Interviewer: Which surface of the target does this nanobody cover?

Designer: A largely hydrophobic patch of helices and a neighbouring loop on a xylose isomerase-like TIM barrel domain-containing protein from Haloferax sp. Atlit-12N. None of these binders has been made or assayed, so structures and outcomes alike are computed.

Interviewer: The target sequence is: MDTVVLPYLDAAHFDSAEAVTETAALVESVAVPLKDAGFDFCYHNHDHELTSVSGEYETALDLLAAELETVDLELDVGWVQAAGHDPVTFLERHADHIDLVHAKDIVTATRTPVEAGTGDVDFKAIEVAVRDAGCSWAIYEHDSPSDPLDSLSHGAGFLSAWKKR

And the starting nanobody is: QVQLVESGGGLVQAGGSLRLSCAASGSDFIIFLDGWYRQAPGKQRELVATINLFDIINYADSVKGRFTISRDNAKNTVYLQMNSLKPEDTAVYYCRHTILQDDTLHLYWGQGTQVTVSS

Predicted starting complex, target first:
């Protein structure tokens, strides 16, 4: 079992509800053949996706989560909170689309990643919400994760080999 | 970064044909989706055709059967063959690609090329 994590979509993907819908369709179109080849496909959010869009959804990330079928969301609760949104409420809204919660701590006022337990994220509340949603979670101490890129590099190698065909 | 350069637009009589090209250049990138969009005066931009990394193709209903998207991976170039052109196909045509570079999936736009179909 291998998982491909898409770690970043640039801001243009979230400029409007139409852009988000087109992006969802794109990532789904790639995820289906990957799933047929034995790979799961996830998107890892940051904070810029929690921008406002028109329509019934509060943020572009809400709309993306609602539009995804095959692609799971790896939710980074620290970035949700840094963007001024409640990660517990977000997780509860989208539990069916979230397979993994990436729990990183952050000082909300400065948007600064910090060691777990030293920032503003309520990890006890997150643990309860994760358990209730039935999803997995991982706590990172600090720093940008180097090992998630190993998964992406493996998937990128598969994609590159396919492109060359 | 990646640059997209379109060519092949012009003036053509109704019923005629044009072939658009969009060449992508740069270093160390993977194209997830090659796309053609168009924007007629006073209208919103609309999708025309896409081809993804796995050669899955989509067309707008208005162009199905008349337009064909294809790709030459050795040249990083996508083509749009437009046959049986109608006056309502008059628009600026843009390539827009979704490209993975430096662990980020970017949207890149071409400059646009004018297609004018006279009756």
């Amino acid at each position: 079992m291998d998982t491909v994590v898409l770690p970043y979509l640039d801001a243009a993907h979230f400029d409007s509800a139409e852009a988000v819908t087109e992006t969802a369709a794109l990532v789904e179109s790639v995820a289906v053949p990957l799933k047929d080849a034995g790979f799961d496909f996830c998107y890892h959010n940051h904070d810029h996706e929690l921008t406002s869009v028109s329509g019934e959804y509060e943020t572009a990330l809400d709309l993306l989560a609602a539009e995804l079928e095959t692609v799971d969301l790896e939710l980074d609760v620290g970035w949700v909170q840094a963007a001024g949104h409640d990660p517990v409420t977000f997780l509860e809204r989208h539990a069916d689309h979230i397979d993994l919660v990436h729990a990183k701590d952050i000082v909300t006022a400065t948007r600064t990643p910090v060691e777990a337990g030293t920032g503003d994220v309520d990890f006890k509340a997150i643990e309860v919400a994760v358990r209730d949603a039935g999803c997995s979670w991982a706590i990172y101490e600090h720093d940008s994760p180097s090992d998630p890129l190993d998964s992406l590099s493996h998937g990128a190698g598969f994609l590159s080999a396919w492109k060359k065909r | 970064q990646v640059q997209l350069v379109e060519s092949g637009g012009g003036l053509v009589q109704a019923g005629g044909s044009l072939r658009l090209s969009c060449a992508a250049s740069g270093s160390d990138f993977i194209i997830f989706l090659d796309g053609w969009y168009r924007q007629a005066p006073g209208k919103q931009r609309e999708l025309v055709a896409t081809i993804n990394l796995f050669d899955i193709i989509n067309y707008a209903d208005s162009v199905k059967g008349r337009f064909t998207i294809s790709r030459d991976n050795a040249k990083n170039t996508v083509y749009l063959q437009m046959n049986s052109l109608k006056p309502e196909d008059t628009a600026v045509y843009y390539c827009r690609h979704t490209i993975l570079q430096d662990d980020t999936l970017h949207l890149y736009w071409g400059q646009g090329t004018q297609v004018t179909v006279s009756s």

How do they meet?

Designer: Numbering runs sequentially along each chain, not by an antibody scheme. The binder's CDR1 and CDR2 lie against the helices, with its N52 hydrogen-bonded to target S29. In CDR3, R96 forms a salt bridge with target E22, and L105 pairs its backbone with that of target Y8 and D10. Each design is compared with the parent sequence, meaning the best one so far.

Interviewer: What does L107I do in CDR3?

Designer: It ranks worse. Leucine rests against target A12 and H13 while its backbone hydrogen-bonds to D10, but with isoleucine the model finds no reliable placement for the binder. Branching next to the backbone may fit poorly there.

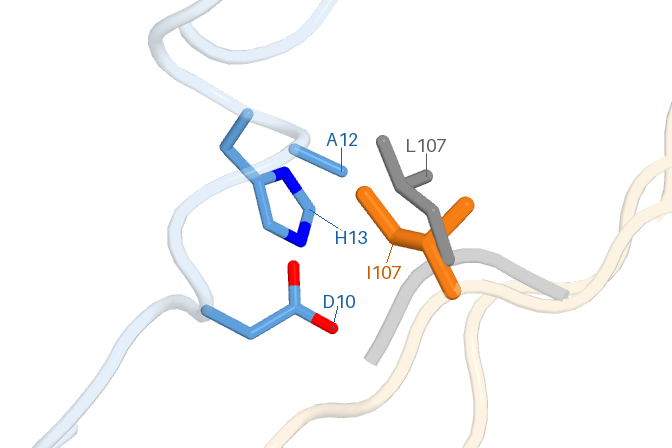
L107I laid onto the parent's pose near target D10, A12 and H13, with the old side chain gray, the new one orange and target residues blue. The close-ups each come from a single predicted structure, whose polar contacts are dashed; the discussion ignores those that don't recur across predictions.

Interviewer: And F54S, in CDR2?

Designer: That substitution is predicted to diminish binding. Phenylalanine covers target V30, P33, L34, L159 and W162, whereas the serine design has no dependable pose. A small polar group probably leaves that greasy patch uncovered.

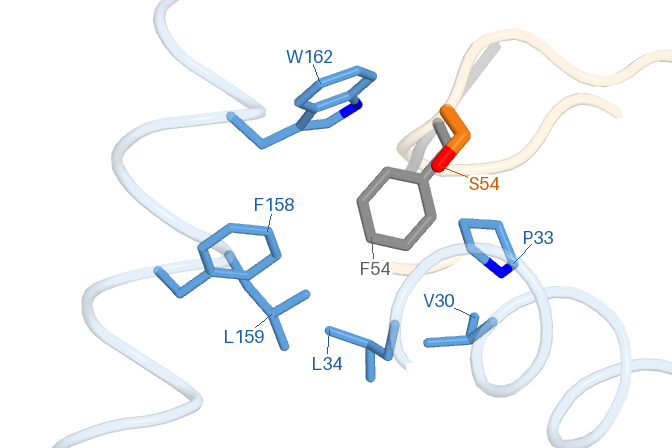
F54S laid onto the parent's pose, with target V30, P33, L34, L159 and W162.

Interviewer: What about L53F next door?

Designer: The design is less likely to bind, by the model. Leucine leans on target L159 and K163, and with phenylalanine the docking becomes uncertain. The rigid ring may be harder to accommodate.

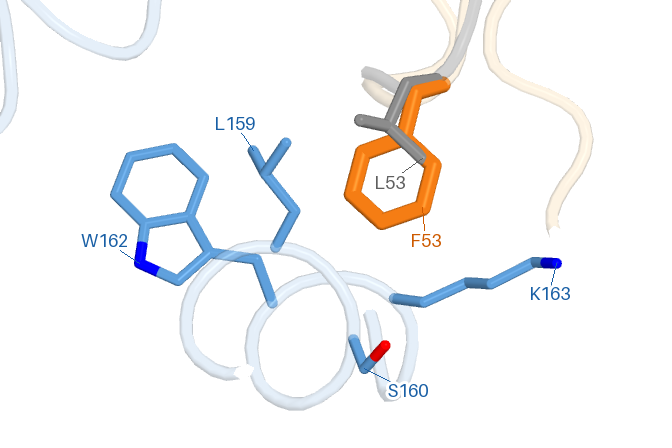
L53F beside target L159, S160, W162 and K163.

Interviewer: How does T104Y fare in CDR3?

Designer: It is predicted to destabilize the complex. Threonine sits against target Y8, and no trustworthy arrangement emerges with tyrosine. Its bulk might disturb the backbone pairing made by the adjacent binder L105.

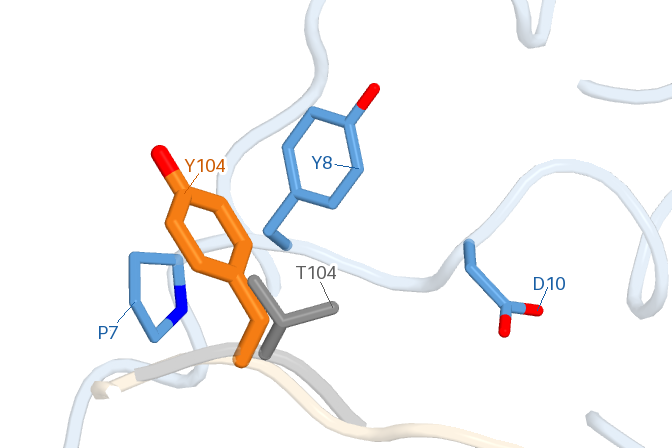
T104Y laid onto the parent's pose, near target P7, Y8 and D10.

Interviewer: What happens with F54Y?

Designer: It ranks worse. The contacts of phenylalanine around target V30, P33 and L34 give way to an unresolved pose. Tyrosine adds only a hydroxyl, so the cost may lie in burying a polar group on a nonpolar surface.

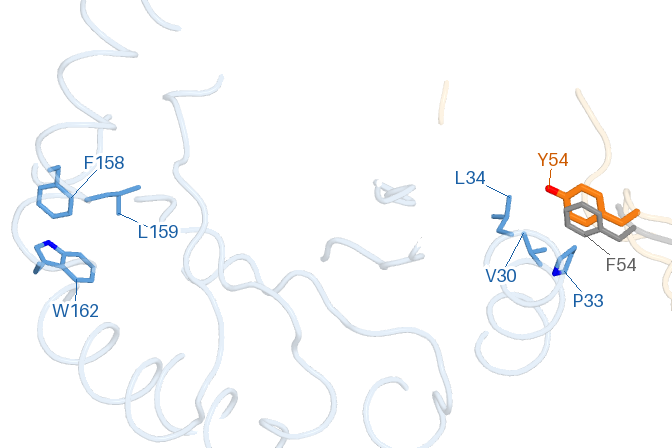
F54Y among target V30, P33, L34, L159 and W162.

Interviewer: And L107M?

Designer: The modelled interface improves, and this becomes the parent sequence. Methionine keeps the backbone hydrogen bond to target D10 and the packing against A12 and H13, while binder T104 gains contact with D10. A flexible, unbranched chain may settle here more easily than leucine or isoleucine.

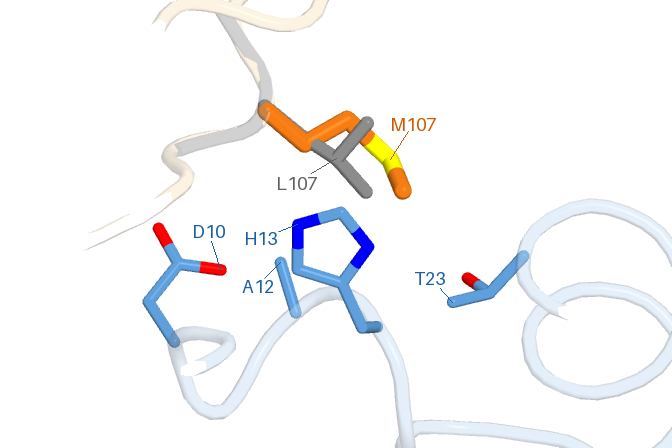
L107M with target D10, A12, H13 and T23.

Interviewer: What does I30S do in CDR1?

Designer: By the model, it makes binding less likely. Isoleucine only grazes target W162 and R165, yet with serine the binder cannot be placed reliably. Such faint contacts do not explain the loss.

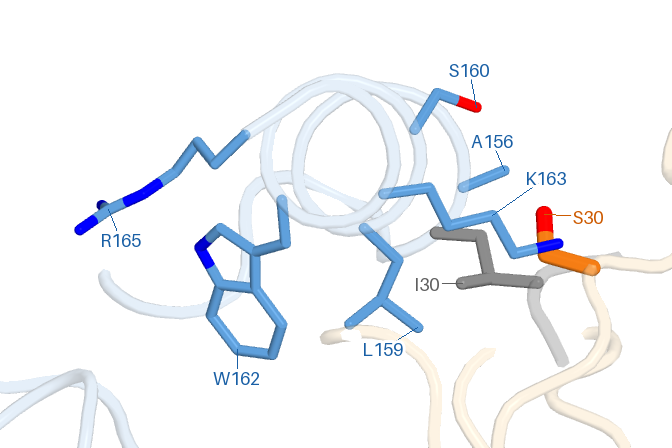
I30S near target L159, W162, K163 and R165.

Interviewer: How about L53S in CDR2?

Designer: It ranks far worse. In the current parent sequence, the leucine lies against target V30, and the serine design has no convincing docking. This position seems to need a nonpolar side chain of moderate size, given that phenylalanine also fares poorly.

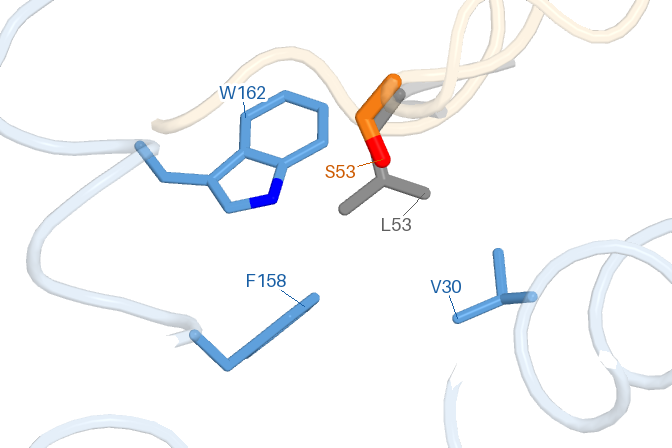
L53S laid onto the parent's pose, with target V30, F158 and W162.

Interviewer: And F54W?

Designer: That is predicted to destabilize the complex greatly. Phenylalanine fits against target V30, P33 and L34, while tryptophan leaves the pose undetermined. Together with serine and tyrosine, it suggests a site selective for both size and nonpolar character.

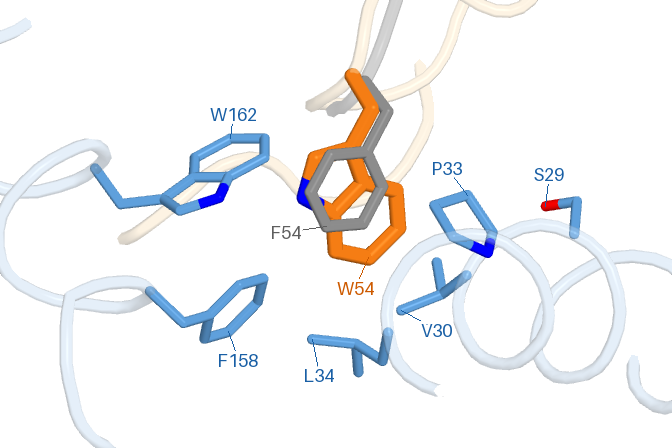
F54W laid onto the parent's pose, near target S29, V30, P33 and L34.

Interviewer: What comes of L53I?

Designer: The ranking is about the same, so leucine stays. Isoleucine trades contact with target V30 for L159 and K163. Elsewhere, binder F32 picks up target L159 and binder T104 loses target D10. These exchanges may roughly cancel.

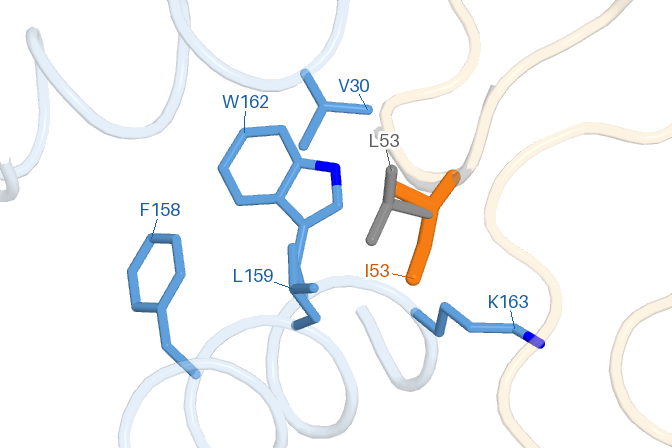
L53I with target V30, L159, W162 and K163.

Interviewer: What about L33Y in CDR1?

Designer: It is predicted to boost binding and is carried forward. Tyrosine lies on target L26 just as leucine does, and the neighbouring binder F32 now reaches L26 too. The broader ring may help seat the loop against that helix.

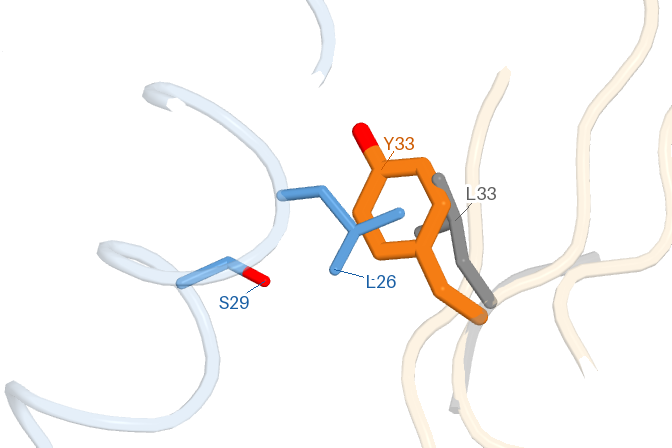
L33Y beside target L26 and S29.

Interviewer: How does T98H do in CDR3?

Designer: It ranks far better and joins the parent sequence. Threonine simply rests on target L26, while histidine keeps that contact and adds a hydrogen bond to target H13. Its longer reach and polar ring apparently let it engage both residues, which could account for the large gain.

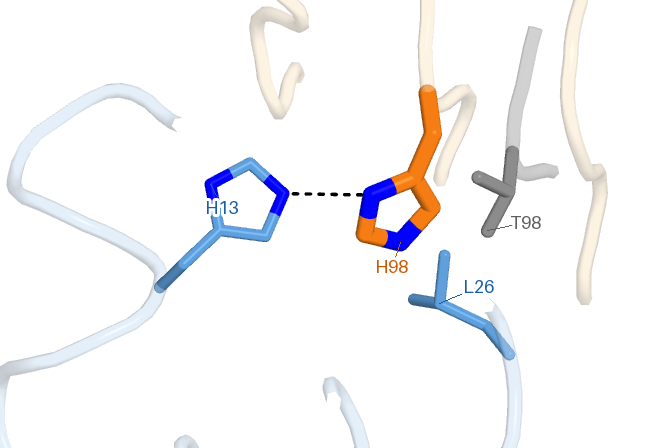
T98H with target H13 and L26.

Interviewer: And H106Y, further along that loop?

Designer: Predicted binding is essentially unchanged, and histidine is retained. It only brushes target D10 and H13, whereas tyrosine lies properly against D10. Setting a ring beside that charged residue seems to bring little net benefit.

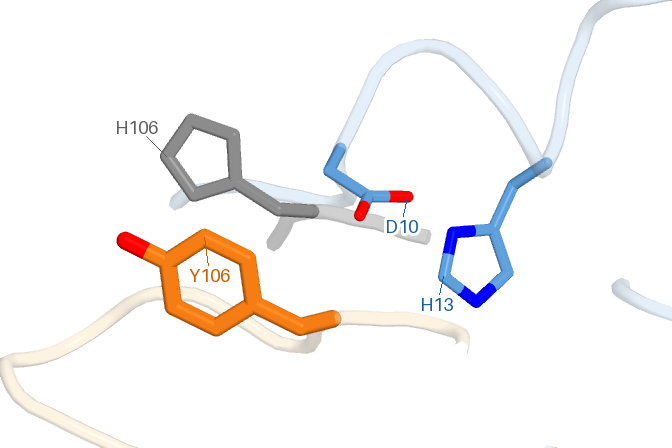
H106Y near target D10 and H13.

Interviewer: What does D34A do in CDR1?

Designer: The design is more likely to bind, by the model, and becomes the parent sequence. Neither aspartate nor alanine touches the target consistently, so contacts offer no explanation. Removing a charge close to the binding loops might help them settle, but that is conjecture.

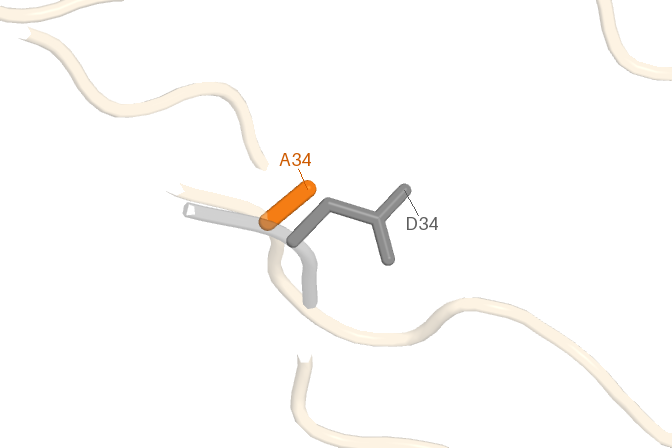
D34A, with no target residue close enough to be drawn.

Interviewer: With that alanine in place, what does H106Y do?

Designer: It again ranks about level and is not kept. Tyrosine once more replaces light touches on target D10 and H13 with packing against D10. Binder L53, F54 and D103 gain contacts with target L159, W162 and L152, respectively, and binder D103 no longer sits close to the like charge of target D147. However, binder L100 loses target L149. The rearrangement looks favorable on paper but yields no clear advantage.

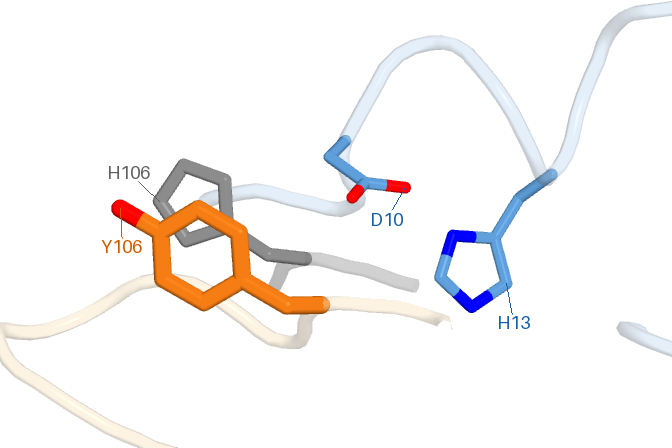
H106Y in the design carrying D34A, near target D10 and H13.

Interviewer: And F32I in CDR1?

Designer: The modelled interface deteriorates. Phenylalanine spans target L26, V30 and F41, but isoleucine scarcely reaches V30, and the binder shifts. Binder Y37 gains target E22, binder L100 moves from target L149 to P7, and binder N52 loses its packing against V30. The like-charge approach of binder D103 to target D147 disappears too, but these changes apparently cannot make up for the missing ring.

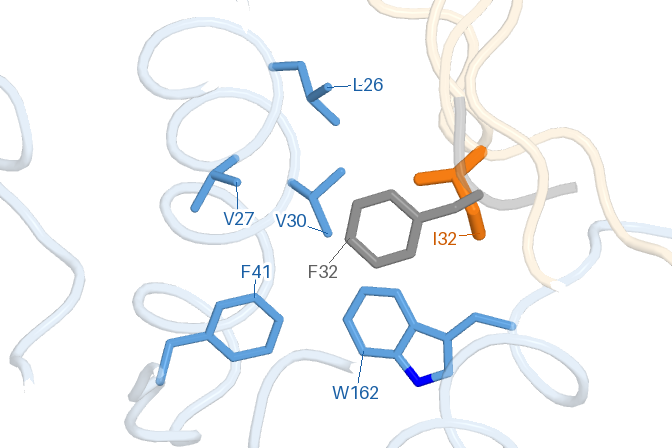
F32I among target L26, V27, V30, F41 and W162.

Interviewer: Which design is best overall?

Designer: The one carrying L33Y, D34A, T98H and L107M, which ranks far better than the start and has a confidently predicted interface. Its sequence is: QVQLVESGGGLVQAGGSLRLSCAASGSDFIIFYAGWYRQAPGKQRELVATINLFDIINYADSVKGRFTISRDNAKNTVYLQMNSLKPEDTAVYYCRHHILQDDTLHMYWGQGTQVTVSS

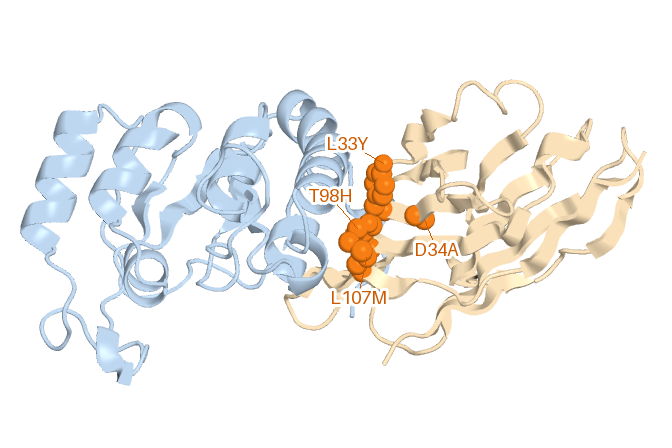
The whole final complex, with the target pale blue, the binder pale orange and the side chains that differ from the start as orange spheres.

Interviewer: So what does this target want from a binder?

Designer: The predictions favor well-fitted hydrophobic cover over target L26, V30, P33 and L34. On the binder, that means phenylalanine at 32 and 54, tyrosine at 33, and leucine or isoleucine at 53. They also favor histidine at 98, which links target L26 and H13, methionine at 107 against target A12 and H13, and alanine over aspartate at 34, for reasons that remain unclear.

Around that core, binder N52 hydrogen-bonds to target S29, binder R96 pairs with target E22, and the backbone of binder L105 bonds to target Y8 and D10, though no substitution probes those positions.

The predictions disfavor serine at binder positions 30, 53 and 54, isoleucine at 32 and 107, and extra bulk in the form of phenylalanine at 53, tyrosine at 104, or tyrosine or tryptophan at 54. Hydrophobicity alone does not seem sufficient, and the model prefers side chains whose size and shape match their own part of the surface.